The starting design is a 114-residue nanobody modelled against a DUF7344 domain-containing protein from Haladaptatus. It sits with all three of its binding loops, the CDRs, on a largely helical face of the target. All structures and binding outcomes here come from computation, and none has been measured.

The target sequence: MARDTEDTLYDILLDPSLDDDVYRALASRRRRYAVYALMEWDRVSMDELADVLTGWLYASEYRMATPDDRNRLITELRHEHVHMLRKAGLAGYDSSGDGLVLPELAYPVARLLRWARRNEYPN

The starting nanobody: QVQLVESGGGLVQVGGSLRLSCVVSGSGVSLNDIGWYRQAPGKRREMVADIFFGGYTEYAGSVKGRFTISRDNAKKTSYLQMNNVKPEDTGVYYCRLSFFTGYWGQGTQVTVSS

Modelled complex:
Amino acid sequence: MARDTEDTLYDILLDPSLDDDVYRALASRRRRYAVYALMEWDRVSMDELADVLTGWLYASEYRMATPDDRNRLITELRHEHVHMLRKAGLAGYDSSGDGLVLPELAYPVARLLRWARRNEYPN
Amino acid sequence: QVQLVESGGGLVQVGGSLRLSCVVSGSGVSLNDIGWYRQAPGKRREMVADIFFGGYTEYAGSVKGRFTISRDNAKKTSYLQMNNVKPEDTGVYYCRLSFFTGYWGQGTQVTVSS
Repeated sequence: MARDTEDTLYDILLDPSLDDDVYRALASRRRRYAVYALMEWDRVSMDELADVLTGWLYASEYRMATPDDRNRLITELRHEHVHMLRKAGLAGYDSSGDGLVLPELAYPVARLLRWARRNEYPN
Repeated sequence: QVQLVESGGGLVQVGGSLRLSCVVSGSGVSLNDIGWYRQAPGKRREMVADIFFGGYTEYAGSVKGRFTISRDNAKKTSYLQMNNVKPEDTGVYYCRLSFFTGYWGQGTQVTVSS
């Protein structure tokens, strides 16, 4: 699937394949960071995702995460975020059910996420 | 720990071809968004080619039609095939894995001679 075209961000954002479920899922910084983690690894367990997100979120807030912060994040991931990401087609379970993976994404969705991650990196 | 190592650089004649390789190591790392950048002396580092989710590719206008990016996920390796090289292609070529803070290789020198 090699494409030798350059689309402007404007053209991507107007693409009708960016539906309400995608925008709703991406309205949360935690859900965006979860997707970014899935973009970088073949498979991420819930515990690995919580570890990565705890590091990224609290580093960007200039404070140390506590064990309670991590446990709260795991609870939020299990009961809200993963379900919303799956509904939007932005996360899935692997064949074993133990890990999370990034599903196949339509081009406009992939371009938006790539742009968002490049502009949202925590320092 | 993620590491990127470029290889394949060297001297190439104008109009010639060269293939660069970037081997990525690290547990569980995917090549879902990897690219090649270059820097000539006295110039800013510039994007050359990217390949990302779904196999989509993007190229700088100056290399479009001459360079081809690819990857082999099983070998954790990205390739940059450089054809019909020009003097302006001279520079240090870096691979970059686009992961939050970004990971860069050490670079490989490409020198195009007339």

Residues are numbered sequentially along each chain, without an antibody numbering scheme. The nanobody's CDR1 runs along the target's E40, W41 and D42. From CDR2, F52, F53 and Y56 cover a patch around the target's A110, while the nanobody's D33, D50 and E58 form salt bridges with a row of target arginines: R111, R114, R117 and R118. In CDR3, F100 rests among the target's aromatic Y33, Y36, W56 and Y121.

Every mutation is in the nanobody. Each mutant is compared with the parent sequence, meaning the best design up to that point.

## V29K and S98D

What happens when CDR1 gains a positive charge and CDR3 a negative one? V29K with S98D is predicted to be beneficial. V29 only grazed the target, whereas K29 forms a salt bridge with the target's E40 and lies against W41. D98 keeps the serine's backbone hydrogen bond to the target's R117 and adds salt bridges to R114, R117 and R118.

Each new charge meets its opposite, which probably explains the gain, though the credit cannot be divided between them. Both mutations enter the parent sequence.

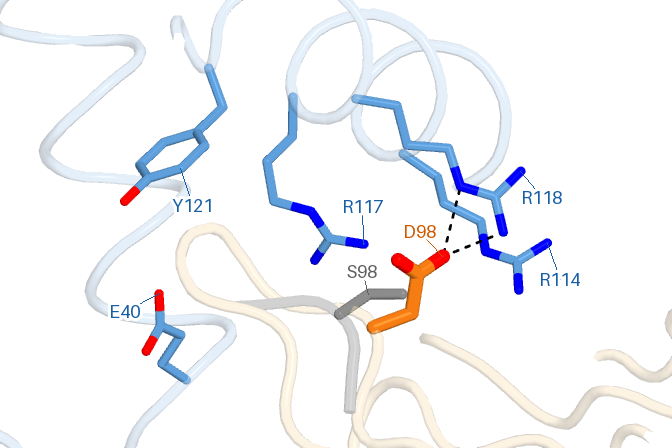
S98D near the target's E40, R114, R117, R118 and Y121, with the old side chain in gray, the new one in orange and target residues in blue. In every panel, a dashed line is a polar contact in that particular model; the text goes by what most predictions agree on, which may be fewer bonds.

## S30H and F53V

How does a histidine in CDR1 fare alongside a valine in CDR2? With S30H and F53V, the modelled interface deteriorates. H30 gives up the serine's hydrogen bond to the target's M39 backbone but makes new ones to W41 and D42. V53 still touches the target's M39 and A110 and picks up L105, yet loses L102 and R114. The nanobody's D33 also loses its salt bridge to R114.

Valine may be too small for this hydrophobic patch, but the histidine could share the blame. Neither mutation is kept.

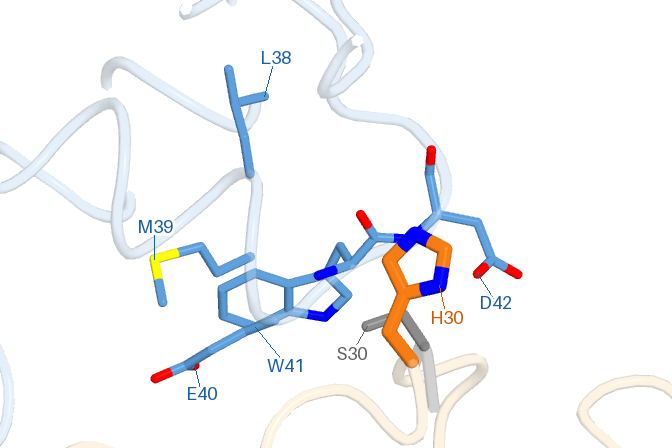
S30H beside the target's L38, M39, E40, W41 and D42.

## S30K and F100R

What about adding positive charges to both CDR1 and CDR3? S30K with F100R is predicted to be neutral. K30 gains a salt bridge to the target's D42, while the serine's hydrogen bonds to M39 and E40 disappear, as do the links from the nanobody's G28 and K76 to D42. R100 stays against the target's W56 and Y121 but lets go of Y33, Y36 and R117.

So many lost contacts might be expected to cost something, and they do not readily explain the level result. The parent sequence stands.

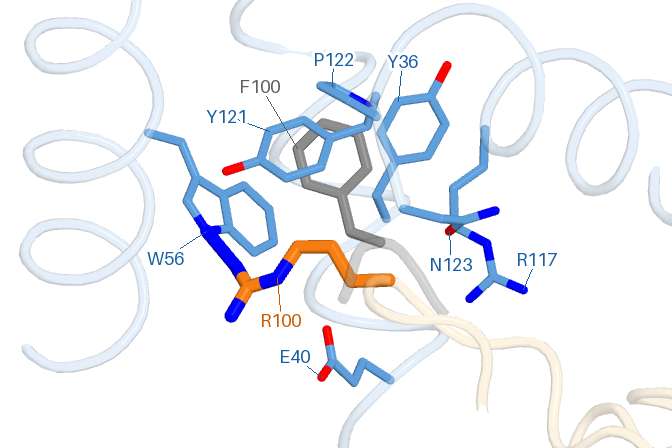
F100R with the target's Y36, E40, W56, R117, Y121, P122 and N123.

## Y59K

What does a lysine do at position 59 of CDR2? The predicted effect of Y59K is negligible. The tyrosine only brushed A2 and T5 near the target's N-terminus, and the lysine finds no lasting partner. This side chain seems to contribute little in either form, and Y59 stays.

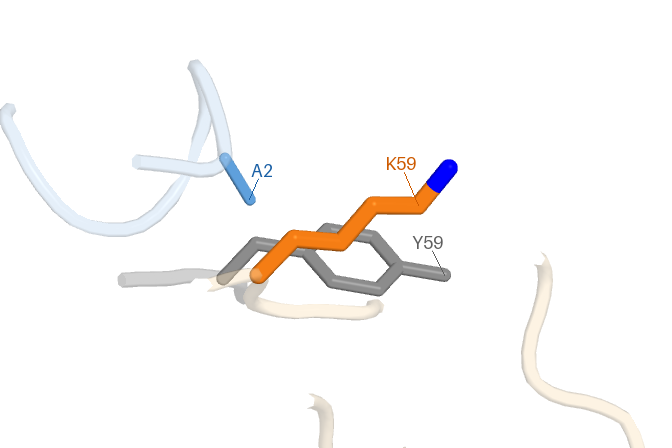
Y59K near the target's A2.

## D50Q and F53I

How does CDR2 respond to exchanging an acid for an amide and a ring for a branched chain? D50Q with F53I leaves the predicted binding about the same. Q50 loses the salt bridge to the target's R114, and the bridges from the nanobody's D33 to R114 and E58 to R111 also go. I53 loses R114 but keeps the target's M39, L102 and A110 and adds L105.

Unlike valine, isoleucine still reaches L102, which may help it stand in for phenylalanine, although the two were tested with different companion mutations. The pair is not carried forward.

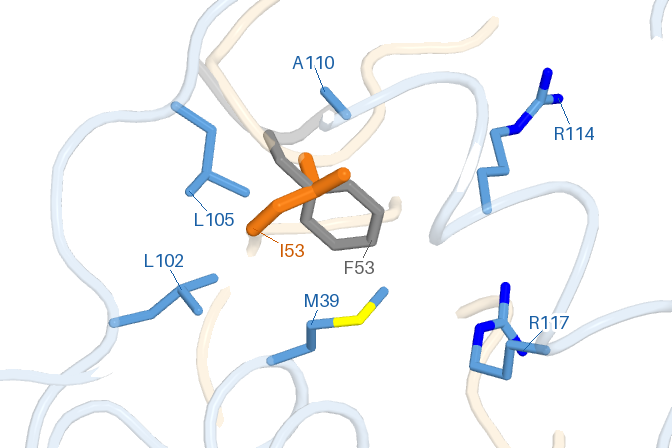
F53I among the target's M39, L102, L105, A110, R114 and R117.

## T101Y

What comes of another aromatic residue in CDR3? T101Y is computed to be favorable. The threonine made only glancing contact with the target's E40 and Y121, while the tyrosine settles against Y121. A broad ring can bury more surface against another ring than a short threonine can, which is the likely source of the gain. Y101 joins the parent sequence.

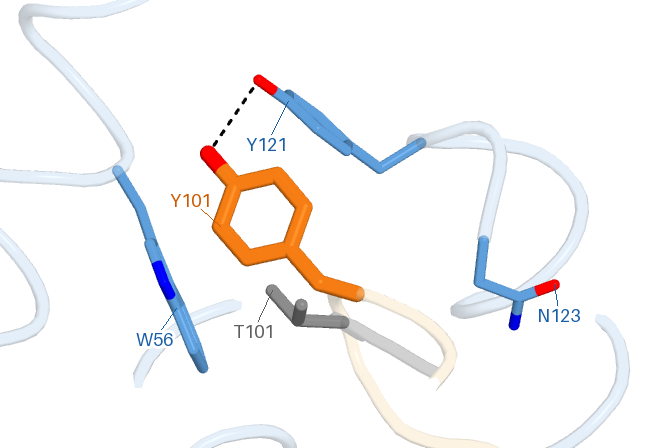
T101Y beside the target's W56, Y121 and N123.

## Y101F

Does the hydroxyl on that tyrosine matter? Y101F is predicted to be neutral. The phenylalanine leans on the target's W56 instead of Y121, and the neighboring F100 picks up the target's E120. This suggests that the ring is the useful part and can find more than one aromatic partner here. With nothing gained, Y101 remains.

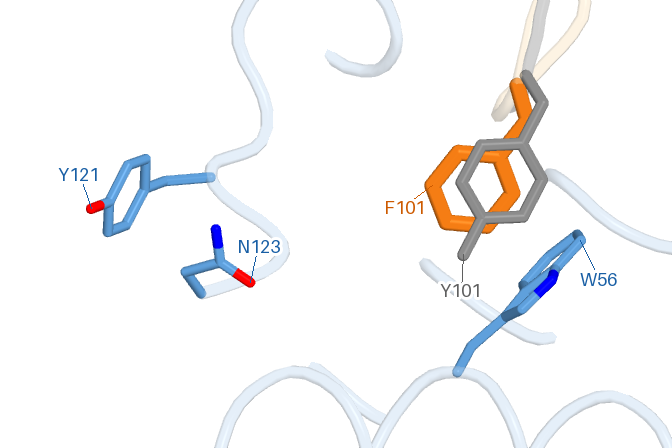
Y101F with the target's W56, Y121 and N123.

## Y56M

What if the tyrosine at position 56 of CDR2 becomes a flexible methionine? Y56M is computed to be unfavorable. Y56 lay across the target's A106, Y107 and A110 and hydrogen bonded to the backbone at L105 and Y107. Methionine retains only the contact with Y107.

Tyrosine appears to do two jobs here, covering nonpolar surface and bonding to exposed backbone, and methionine falls short at both. The parent sequence keeps Y56.

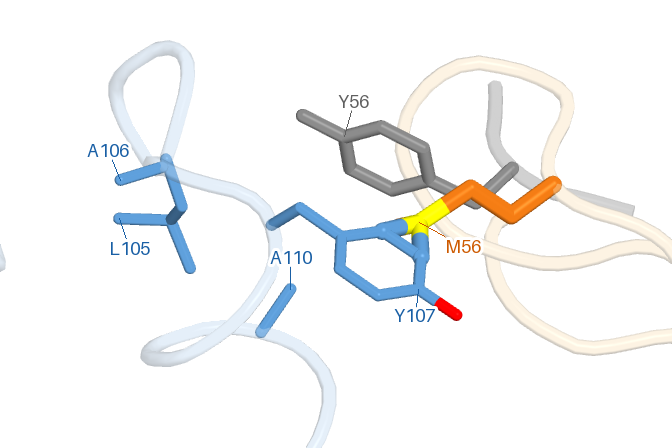
Y56M against the target's L105, A106, Y107 and A110.

## G28A and Y56S

How does a serine at that position fare, together with an alanine in CDR1? The predicted effect of G28A with Y56S is strongly negative. The mutant cannot be placed reliably on the target, so its contacts are unknown.

Serine has a hydroxyl but lacks tyrosine's reach and surface, so a penalty would fit the methionine result. However, G28 made a backbone hydrogen bond with the target's D42, and alanine may restrict the shape of that loop. Either mutation could be responsible, and both are dropped.

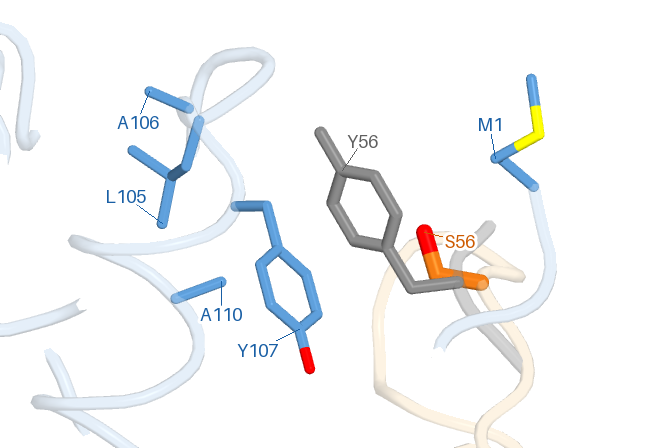
Y56S with the target's M1, L105, A106, Y107 and A110.

## E58D and F99L

What follows from trimming one side chain in CDR2 and another in CDR3? With E58D and F99L, the modelled interface improves. The shorter D58 loses the salt bridge to the target's R114 but keeps the one to R111, and it now touches and hydrogen bonds to Y107. L99 lies against the target's E40, as the phenylalanine did, and gains a backbone hydrogen bond to R117.

The nanobody's D98 meanwhile loses its bridges to R114 and R117, so the gain may reflect a closer fit more than charge pairing. Neither mutation is tested alone, and both pass into the parent sequence.

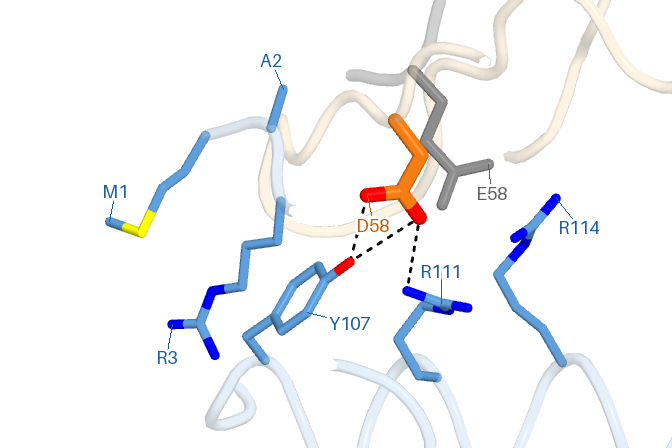
E58D near the target's M1, A2, R3, Y107, R111 and R114.

## L99M

How does methionine compare with the new leucine in CDR3? L99M is predicted to be beneficial. Both residues contact the target's E40 and make the same backbone hydrogen bond to R117. The visible difference is in CDR1, where the nanobody's N32 gains a hydrogen bond to the backbone of E40.

An unbranched side chain may let the neighboring loop settle more closely, though the contacts at position 99 do not themselves explain the result. M99 is carried forward.

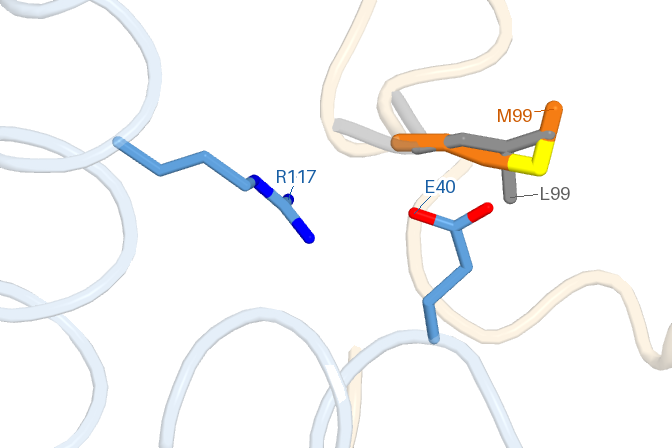
L99M with the target's E40 and R117.

## F53N

What does a small polar residue do at position 53? F53N is computed to be highly unfavorable. F53 spanned the target's M39, L102, L105, A110 and R114. Asparagine keeps only L105 of these and hydrogen bonds to the backbone at P103 and L105. The whole nanobody shifts, and CDR1 rearranges its contacts.

The new hydrogen bonds apparently cannot make up for leaving a hydrophobic patch uncovered. F53 stays.

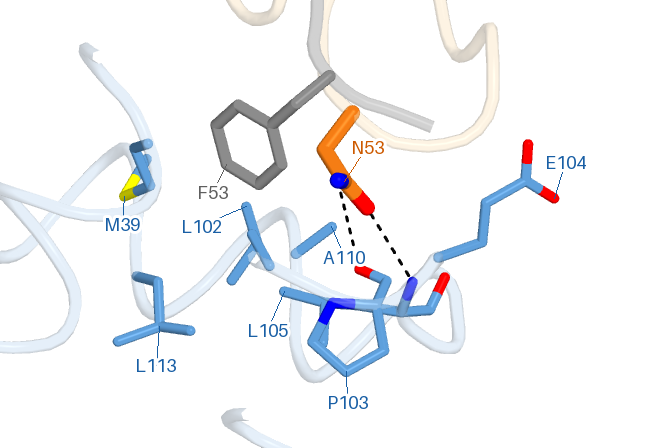
F53N among the target's M39, L102, P103, E104, L105, A110 and L113.

## F52M

And what if the phenylalanine next door becomes methionine? The predicted effect of F52M is negative. M52 touches the same target residues as F52: Y107, A110, R111 and R114. Elsewhere, the nanobody's N32 loses hydrogen bonds to E40 and D42, and D50 fits less closely against R114.

The unchanged partners at position 52 do not explain the drop. A flat, rigid ring may simply brace against this helix better than a flexible chain does. The parent sequence retains F52.

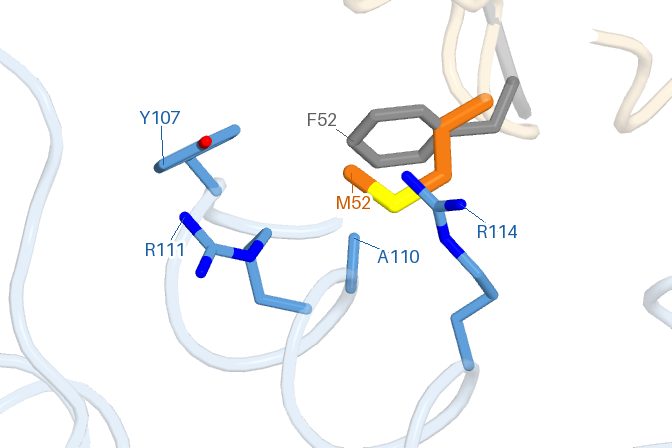
F52M against the target's Y107, A110, R111 and R114.

## K29M

What happens when the CDR1 lysine gives way to an uncharged residue of similar length? K29M is predicted to be severely deleterious, and no dependable binding mode emerges. In the parent sequence, K29 rests against the target's E40 and W41 and forms a salt bridge with E40.

Methionine could supply similar nonpolar contact but has no charge, so the salt bridge is probably what matters. This supports a role for K29 independent of S98D, and the lysine is kept.

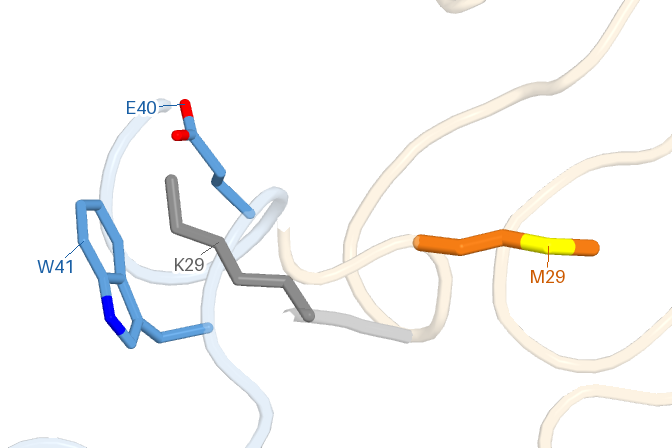
K29M near the target's E40 and W41, with the mutant laid onto the earlier design's pose.

## F52M and F53N

How do the two CDR2 substitutions behave in combination? With F52M and F53N together, the modelled interface deteriorates sharply, and the nanobody has no trustworthy position on the target. Each mutation was unfavorable alone, and together they remove both rings from the surface around the target's A110 and R114. That probably leaves too little to anchor the loop, and the parent sequence is unchanged.

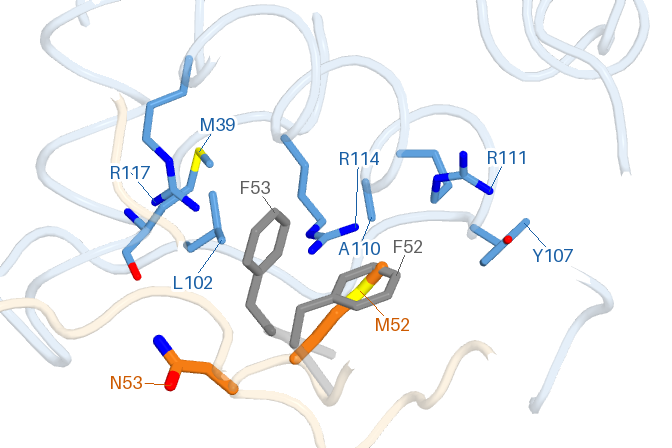
F53N and F52M with the target's M39, L102, Y107, A110, R111, R114 and R117, with the mutant laid onto the earlier design's pose.

## F53K

What about a long, charged side chain at position 53? F53K is computed to be very unfavorable, and its placement is too uncertain to read contacts from. A lysine here would bring a positive charge to the target's nonpolar M39, L102 and L105, close to the equally positive R114. The cost of burying that charge, along with repulsion, is a plausible explanation. The mutation is discarded.

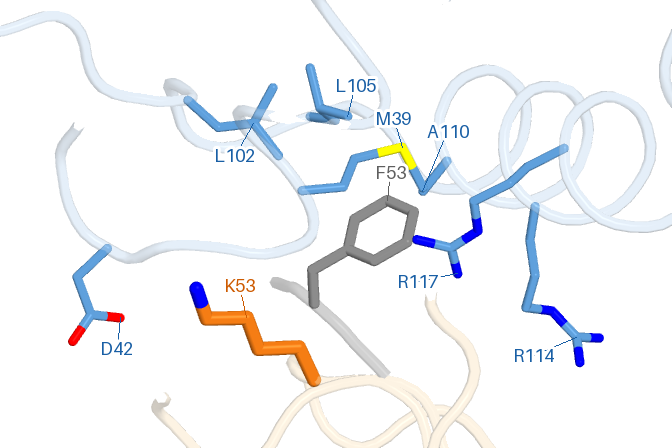
F53K with the target's M39, D42, L102, L105, A110, R114 and R117.

## F53W

How does a larger aromatic ring fare in the same place? F53W has a large negative predicted effect. Tryptophan keeps the target's M39, L102 and R114 but loses L105 and A110. The nanobody's N32 also loses its hydrogen bond to the E40 backbone, and a renewed salt bridge from D98 to R117 does not compensate.

The double ring is probably too bulky to seat where phenylalanine does, so size seems to matter here as well as hydrophobicity. F53 remains.

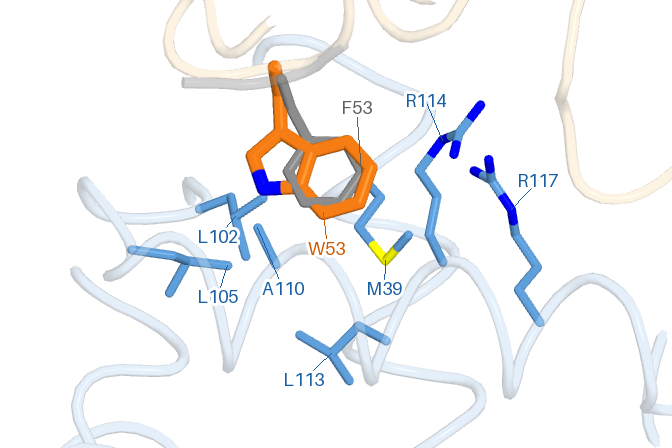
F53W among the target's M39, L102, L105, A110, L113, R114 and R117.

## The resulting design

The best design overall is the L99M mutant, which differs from the start by V29K, E58D, S98D, F99M and T101Y. Its predicted binding is far better than that of the starting nanobody, and its interface is modelled with confidence.

Its sequence: QVQLVESGGGLVQVGGSLRLSCVVSGSGKSLNDIGWYRQAPGKRREMVADIFFGGYTDYAGSVKGRFTISRDNAKKTSYLQMNNVKPEDTGVYYCRLDMFYGYWGQGTQVTVSS

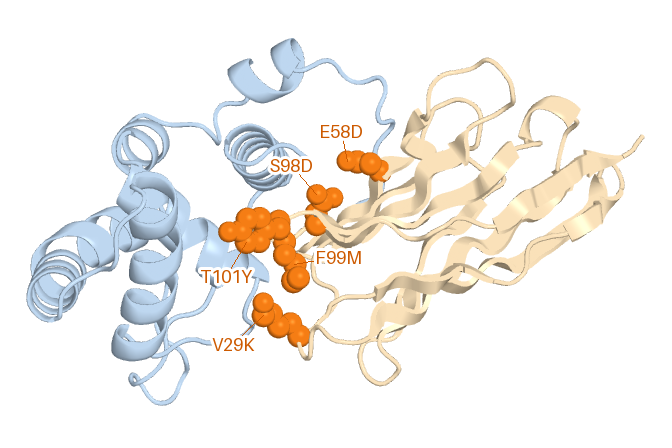
The whole final complex, with the target in pale blue, the nanobody in pale orange and the side chains that differ from the start as orange spheres.

## What this target wants from a binder

The predictions favor an aromatic core in CDR2. F53 covers the target's M39, L102, L105 and A110, F52 lies along the helix from Y107 to R114, and Y56 combines ring contact with hydrogen bonds to the target's backbone. Position 53 appears to need a medium-sized hydrophobic side chain: isoleucine is tolerated in a double mutant, while asparagine, lysine and tryptophan are all strongly disfavored.

Around that core, the predictions favor complementary charges. The nanobody's K29 pairs with the target's E40, and its D33, D50, D58 and D98 face the arginine row. Individual salt bridges to that row seem more expendable, since some are lost without a net penalty. In CDR3, the preferred residues are methionine at 99 and an aromatic ring at 101, near the target's W56 and Y121.

The changes to avoid, by these predictions, are removing the charge at 29, replacing the rings at 52 or 56 with flexible or small side chains, and putting anything polar, charged or oversized at 53.